# Shaping a helical minibinder against desulfoferrodoxin

This site on desulfoferrodoxin posed a problem of mixed chemistry: hydrophobic side chains lay among acidic residues and exposed backbone groups. Covering nonpolar surface is generally favorable, but stripping water from a polar group costs energy unless it gains a new partner.

Target sequence: MKQTLTFFRCAHCGAILSELRRGARPLCCGEPMCALTPNAAVASLDRHLPYVEIGGDQLTCRVGIEPHEMTEAHFIEWICLETVKGYQWKRMQLGEDAVPQAEFKIADDLPVACYAYCNLHGLWRTSI

Starting binder, 80 residues: MKEILEILEEQLEIVESPRARKRLKEIIEEAKREIEELEKGKGSEKDKKREYNAYRKFYSDVNYFKELIALSLKKKLAAQ

A model of the two together, with the target as the first chain:
């Protein structure tokens, strides 16, 4: 498996990016950005590891098998589905999403992994 | 597929959350039932689609719990 999305984060301003094409390490705020390592934080696995359900051409990612909270202090910011041909990224919205989940429709493509980003506990990834 | 289910049954106690453990038990039992249904079917187009759907569902669930178990074990070793 050689194709994996890489996410970088700026320690100063919190900007997150991923590359459409690999290049030199990106800079932000005058410093090299840090590549995020999935599943590295010490936090509840049941609430952070993305749980994926597949039904036909639709895929639902829930974060996690026990729902993560969605408060201003502690929430899932976004969910990203990586596929063979690309990715689909969806923002979670406080106040509207009581449970952090996203539905994705897949056509002429295959799922690879699902990512979720927690504002306190960083990046999480489940292989599909 | 039957061999993977036996391994997961042996690792149930590693899953710390009762809710997650219950879900893993449900996945194992559902997979066993789907295997029995597929063994009754013989080569029809409907049976082939059922087999493909069962495999995709099972593989996704297995990946999730394999990762969860691996991370749980890593966390326990680091705490020693």
């Amino acid at each position: 498996m050689k194709q994996t999305l890489t996410f970088f984060r700026c320690a100063h301003c919190g900007a997150i990016l991923s590359e459409l094409r690999r290049g030199a390490r990106p800079l932000c705020c005058g410093e090299p950005m840090c590549a995020l390592t999935p599943n590295a934080a010490v936090a509840s696995l049941d609430r952070h590891l993305p749980y994926v359900e597949i039904g036909g051409d639709q895929l639902t990612c829930r974060v996690g098998i026990e729902p993560h909270e969605m408060t201003e202090a502690h929430f899932i910011e976004w969910i990203c589905l990586e596929t063979v041909k690309g990715y689909q990224w969806k923002r979670m919205q406080l106040g509207e999403d009581a449970v952090p989940q996203a539905e994705f429709k897949i056509a002429d493509d295959l799922p690879v992994a699902c990512y979720a980003y927690c504002n306190l506990h960083g990046l999480w990834r489940t292989s599909i | 597929m039957k061999e993977i289910l036996e391994i997961l049954e042996e690792q149930l106690e590693i899953v710390e959350s009762p809710r997650a453990r219950k879900r893993l038990k449900e996945i194992i039992e559902e997979a066993k039932r789907e295997i029995e249904e597929l063994e009754k079917g013989k080569g029809s187009e409907k049976d082939k689609k059922r087999e493909y759907n069962a495999y995709r569902k099972f593989y996704s669930d297995v990946n999730y719990f394999k990762e969860l178990i691996a991370l749980s074990l890593k966390k326990k070793l680091a705490a020693q």

All structures and binding outcomes here were computed, not measured. Each design altered the running best, the top-ranked binder up to that point. Changed residues always belong to the binder, and their contact partners to the target.

## E67R

E67, on binder helix 3, hydrogen-bonded to target N39 and rested against L49. With arginine there, the design ranked far lower and was dropped. No reliable binding arrangement emerged, so it could only be inferred that a long, positive side chain fitted poorly.

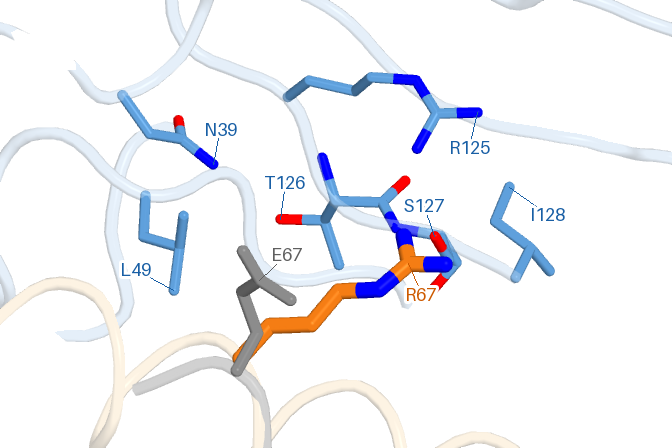
E67R overlaid on the earlier pose near target N39 and L49, with the old side chain gray, the new one orange and target residues blue. Dashes in these pictures mark polar contacts in a single prediction; the discussion ignores those that don't recur across predictions.

## Y64F

Y64, also on helix 3, sat among target L49, P50, Y51, I65 and T126. Phenylalanine raised predicted affinity sharply, giving a new running best. The ring kept the same neighbors, and binder R23 gained a salt bridge to target E53. Only a hydroxyl had been removed, which suggested that it was costly to bury in this largely nonpolar pocket.

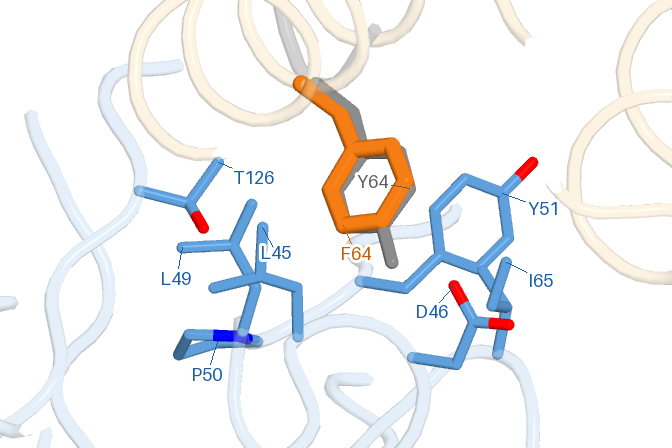
Y64F among target L49, P50, Y51, I65 and T126.

## N63P

N63 leaned on target S127. Proline was predicted to destabilize the complex severely and was not kept. The binder could not be placed with confidence, perhaps because proline, lacking a backbone NH, disrupted helix 3.

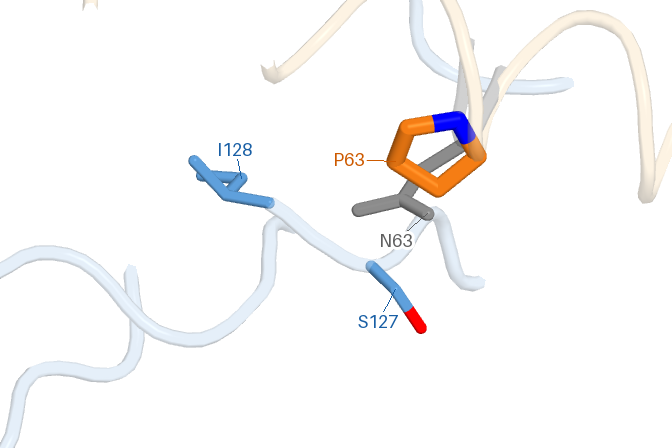
N63P beside target S127 and I128.

## R23N/S60Y/N63E

R23, on helix 2, engaged target Y51 and E53, while S60 and N63 touched I128 and S127, respectively. Predicted affinity fell steeply, and the running best stood. No dependable pose was found. The missing arginine, the bulky tyrosine or the added negative charge could each have contributed.

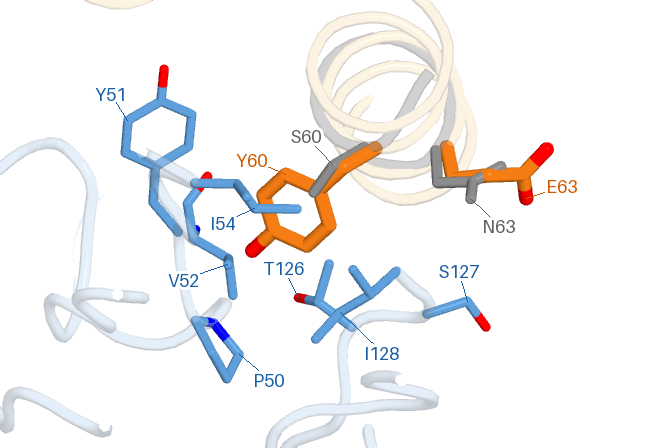
S60Y and N63E overlaid on the earlier pose near target I54, S127 and I128.

## K57W

K57, on helix 3, only grazed target I54. The tryptophan design ranked far lower and was discarded. W57 likewise just brushed I54, and binder L71 regained contact with target L49. These contacts did not explain the loss.

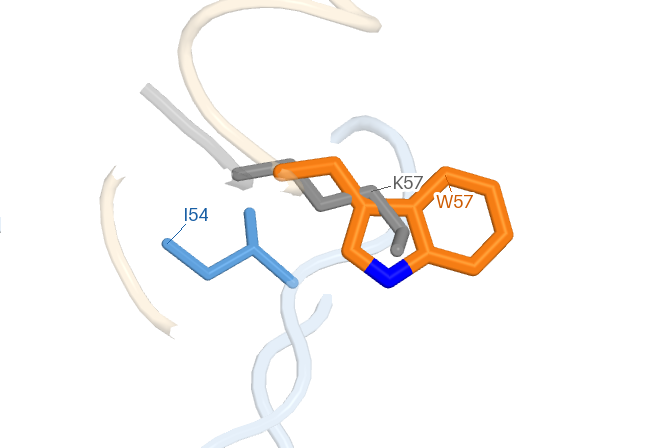
K57W beside target I54.

## I4L/G41M/S72A

I4 in helix 1 and G41 in a loop had no lasting target contact, and S72 on helix 3 scarcely reached L45. Predicted affinity held about level, so the changes were left behind. The new residues stayed equally peripheral, which probably explained the small effect despite some shifts in other contacts.

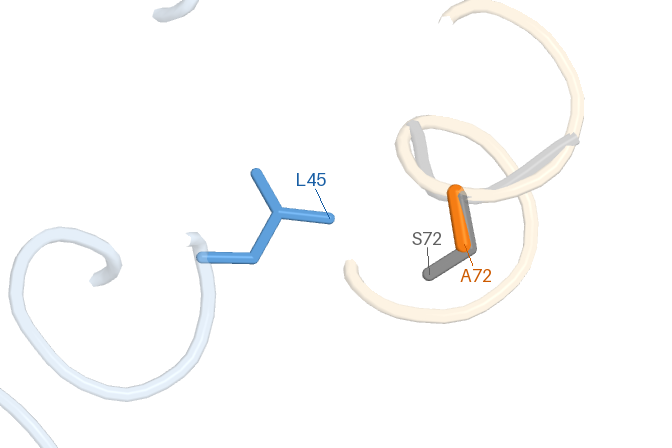
S72A beside target L45.

## D61Q

D61, on helix 3, hydrogen-bonded to target Y51. With glutamine, the design ranked higher and became the running best. Q61 kept that bond, lay against Y51 and also bonded to the V52 backbone, while binder F65 met target I65. The longer, neutral amide, able to donate hydrogen bonds, plausibly suited this target strand.

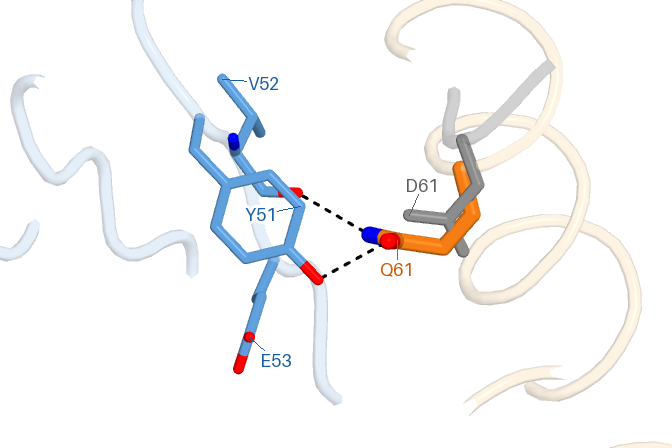
D61Q with target Y51, V52 and E53.

## F64M/L68Q/L71Y

F64 filled its pocket, and farther along helix 3, L68 and L71 covered target L45 and L49. Together the changes were predicted to destabilize the complex greatly, and none was kept. M64 touched only Y51 and I65. Q68 bonded to D46 and Y71 to the A41 backbone, but all three positions lost L49. New polar contacts apparently could not repay the lost hydrophobic packing.

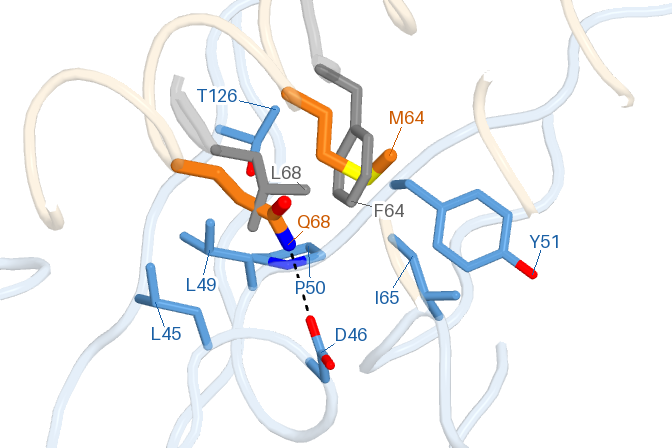
F64M and L68Q near target L45, D46, L49, Y51 and I65.

## R19F/N63F/E67D

R19, on helix 2, contacted target I65 and E66 near the like-charged R62. N63 skimmed S127 and I128, and E67 bonded to N39. The ranking hardly moved, leaving the running best in place. F19 rested on E66, F63 met I128, and D67 bonded to S127. Gains and losses may have cancelled.

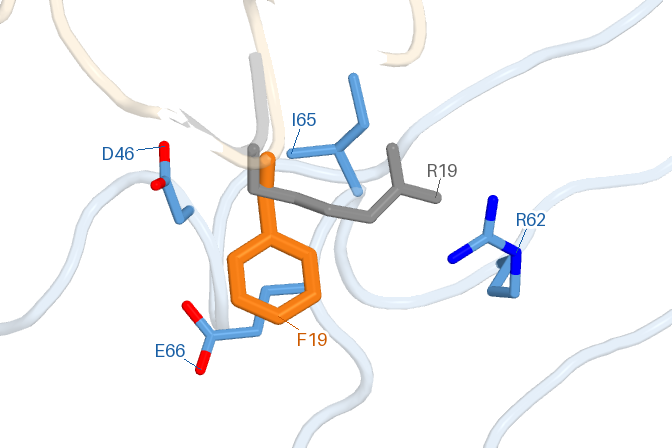
R19F near target R62, I65 and E66.

## K57N/S60I/F64Y

K57 lightly touched target I54, S60 lay against it, and F64 occupied the pocket. This design ranked far below the running best and was set aside. N57 bonded to the I54 backbone, I60 met V52, I54 and I128, and Y64 bonded to the L49 backbone. Given the earlier Y64F result, the restored hydroxyl was the likeliest cause, although it was not isolated here.

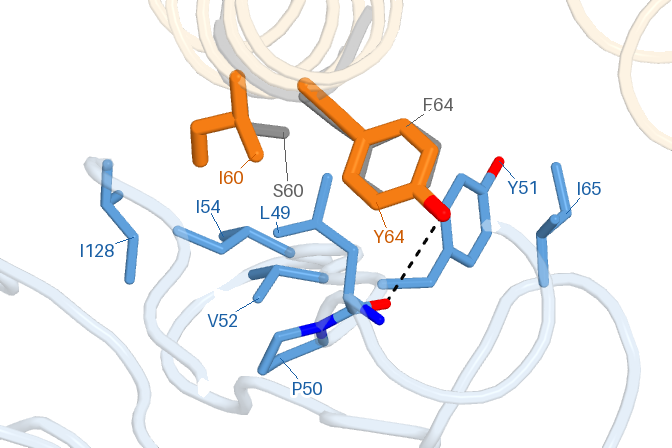
F64Y and S60I with target L49, Y51, V52, I54 and I128.

## S60V/E67Q/K75F

S60 touched target I54, E67 contacted N39 and L49, and K75, late in helix 3, had no stable partner. Predicted affinity rose, and all three changes were carried forward. V60 covered V52 and I54, Q67 lay along T126 and S127 and bonded to the S127 backbone, and F75 reached V42, L45 and W124. Wider nonpolar coverage may have helped, but no single change could be credited.

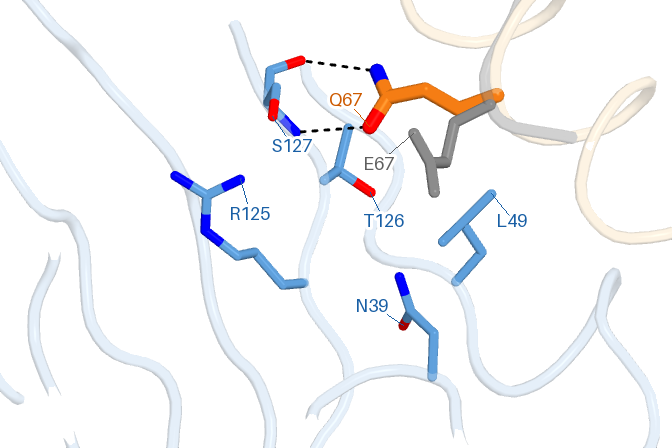
E67Q among target N39, L49, T126 and S127.

## R19Y

R19 now formed a salt bridge with target E66. Tyrosine left predicted affinity essentially unchanged and was not adopted. Its ring lay across I65, E66 and P67, so packing seemed able to replace the charge pair.

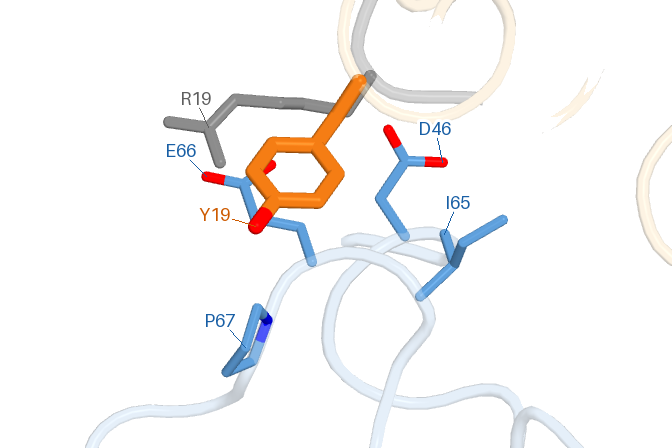
R19Y with target I65, E66 and P67.

## R23H/R56A/F75Y

R23 held target Y51, E53 and I65, R56 on helix 3 bonded to the G56 backbone, and F75 covered V42, L45 and W124. A large fall in predicted affinity left the running best unchanged. H23 retained only I65, A56 lost contact, and Y75 traded W124 for a bond to the A41 backbone. Losing the arginine interactions plausibly mattered, though the effects were not separable.

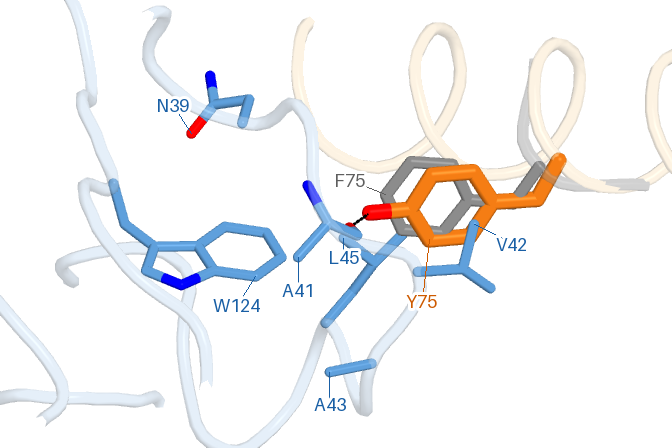
F75Y near target A41, V42, L45 and W124.

## E10K/Q61F/F75R

E10, on helix 1, had no regular partner, Q61 bonded to target Y51 and V52, and F75 sat on its nonpolar patch. The design ranked about the same and was not retained. K10 remained unengaged, F61 lay against Y51 and E53, and R75 touched L45 while bonding to the A41 and A43 backbones. Positions 61 and 75 seemed to admit alternative chemistry, unless a gain masked a loss.

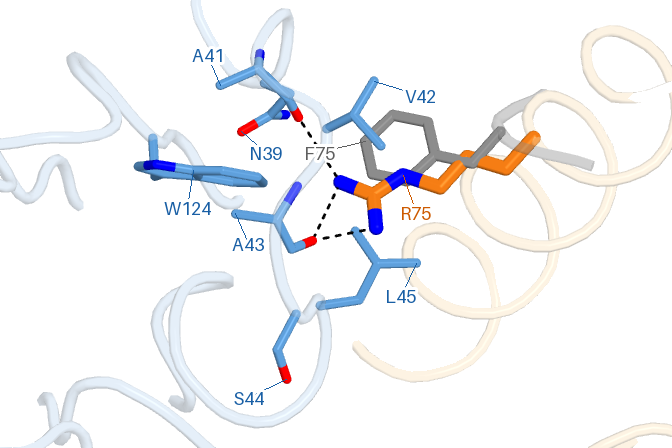
F75R near target A41, A43 and L45.

## R56F/F64L/F75W

R56 bonded to target G56, F64 contacted L49, P50, Y51 and I65, and F75 reached W124. Predicted affinity dropped sharply, and the changes were discarded. F56 met I54, W75 lost W124, and L64 shifted to Y51, V52 and T126. As with methionine, position 64 lost L49 and P50, hinting that the pocket preferred a flat ring.

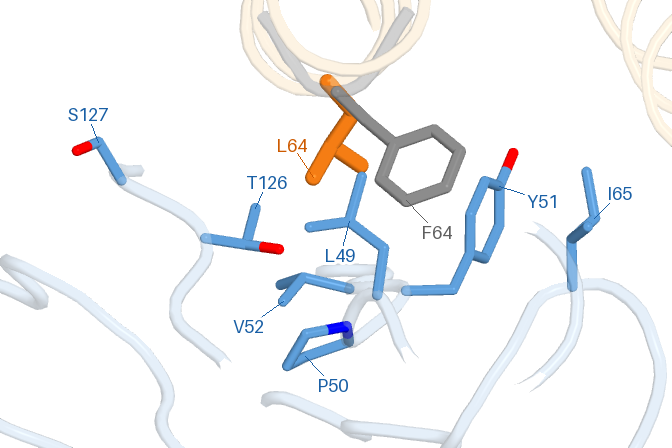
F64L among target L49, P50, Y51, V52 and T126.

## Q67H

Q67 lay along target T126 and S127, bonding to the latter's backbone. Histidine ranked lower, so glutamine stayed. H67 preserved those contacts and added L49, leaving no evident explanation for the decline.

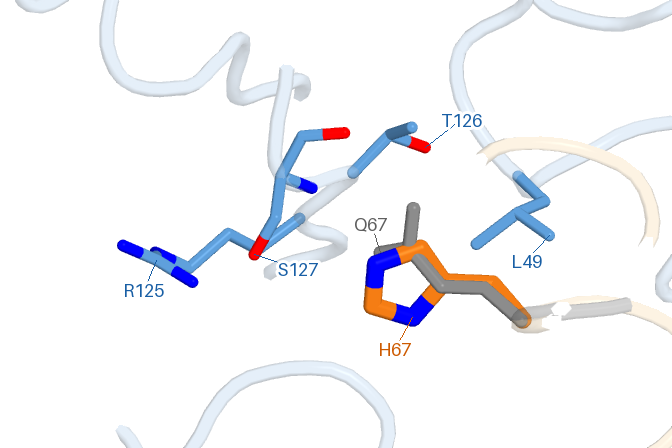
Q67H with target L49, T126 and S127.

## The final design and the target's preferences

The best design overall carried S60V/D61Q/Y64F/E67Q/K75F. It ranked far above the start, with a confidently predicted interface.

Final sequence: MKEILEILEEQLEIVESPRARKRLKEIIEEAKREIEELEKGKGSEKDKKREYNAYRKFYVQVNFFKQLIALSLKFKLAAQ

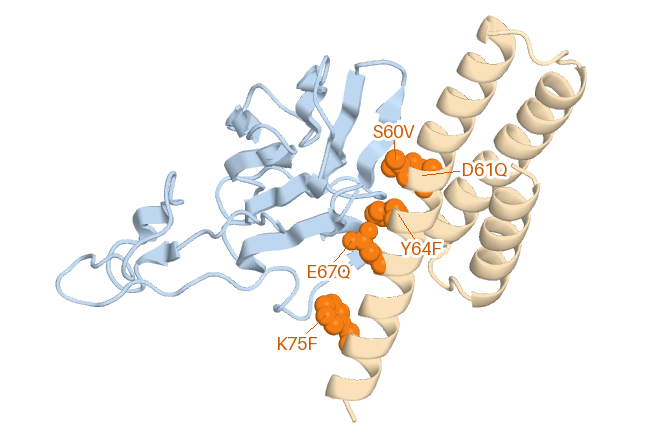
The final complex, with the target pale blue, the binder pale orange and side chains that differ from the start as orange spheres.

The predictions favored a hydrophobic face on binder helix 3. The clearest preference was for F64, against target L49, P50, Y51 and I65. Binder L68 and L71 covered target L45 and L49, and binder V60 and F75 extended the face at either end, though these positions were varied only in combinations.

Around that core, the predictions favored neutral amides reaching the target backbone, with binder Q61 bonding to V52 and Q67 to S127. Binder R23 linked helix 2 to target Y51 and E53, and both combinations that replaced it ranked far lower. Binder positions 19, 61 and 75 appeared to allow alternatives.

The predictions disfavored tyrosine at binder position 64, proline at 63, tryptophan at 57, and arginine or histidine at 67. They also argued against giving up core packing for extra hydrogen bonds.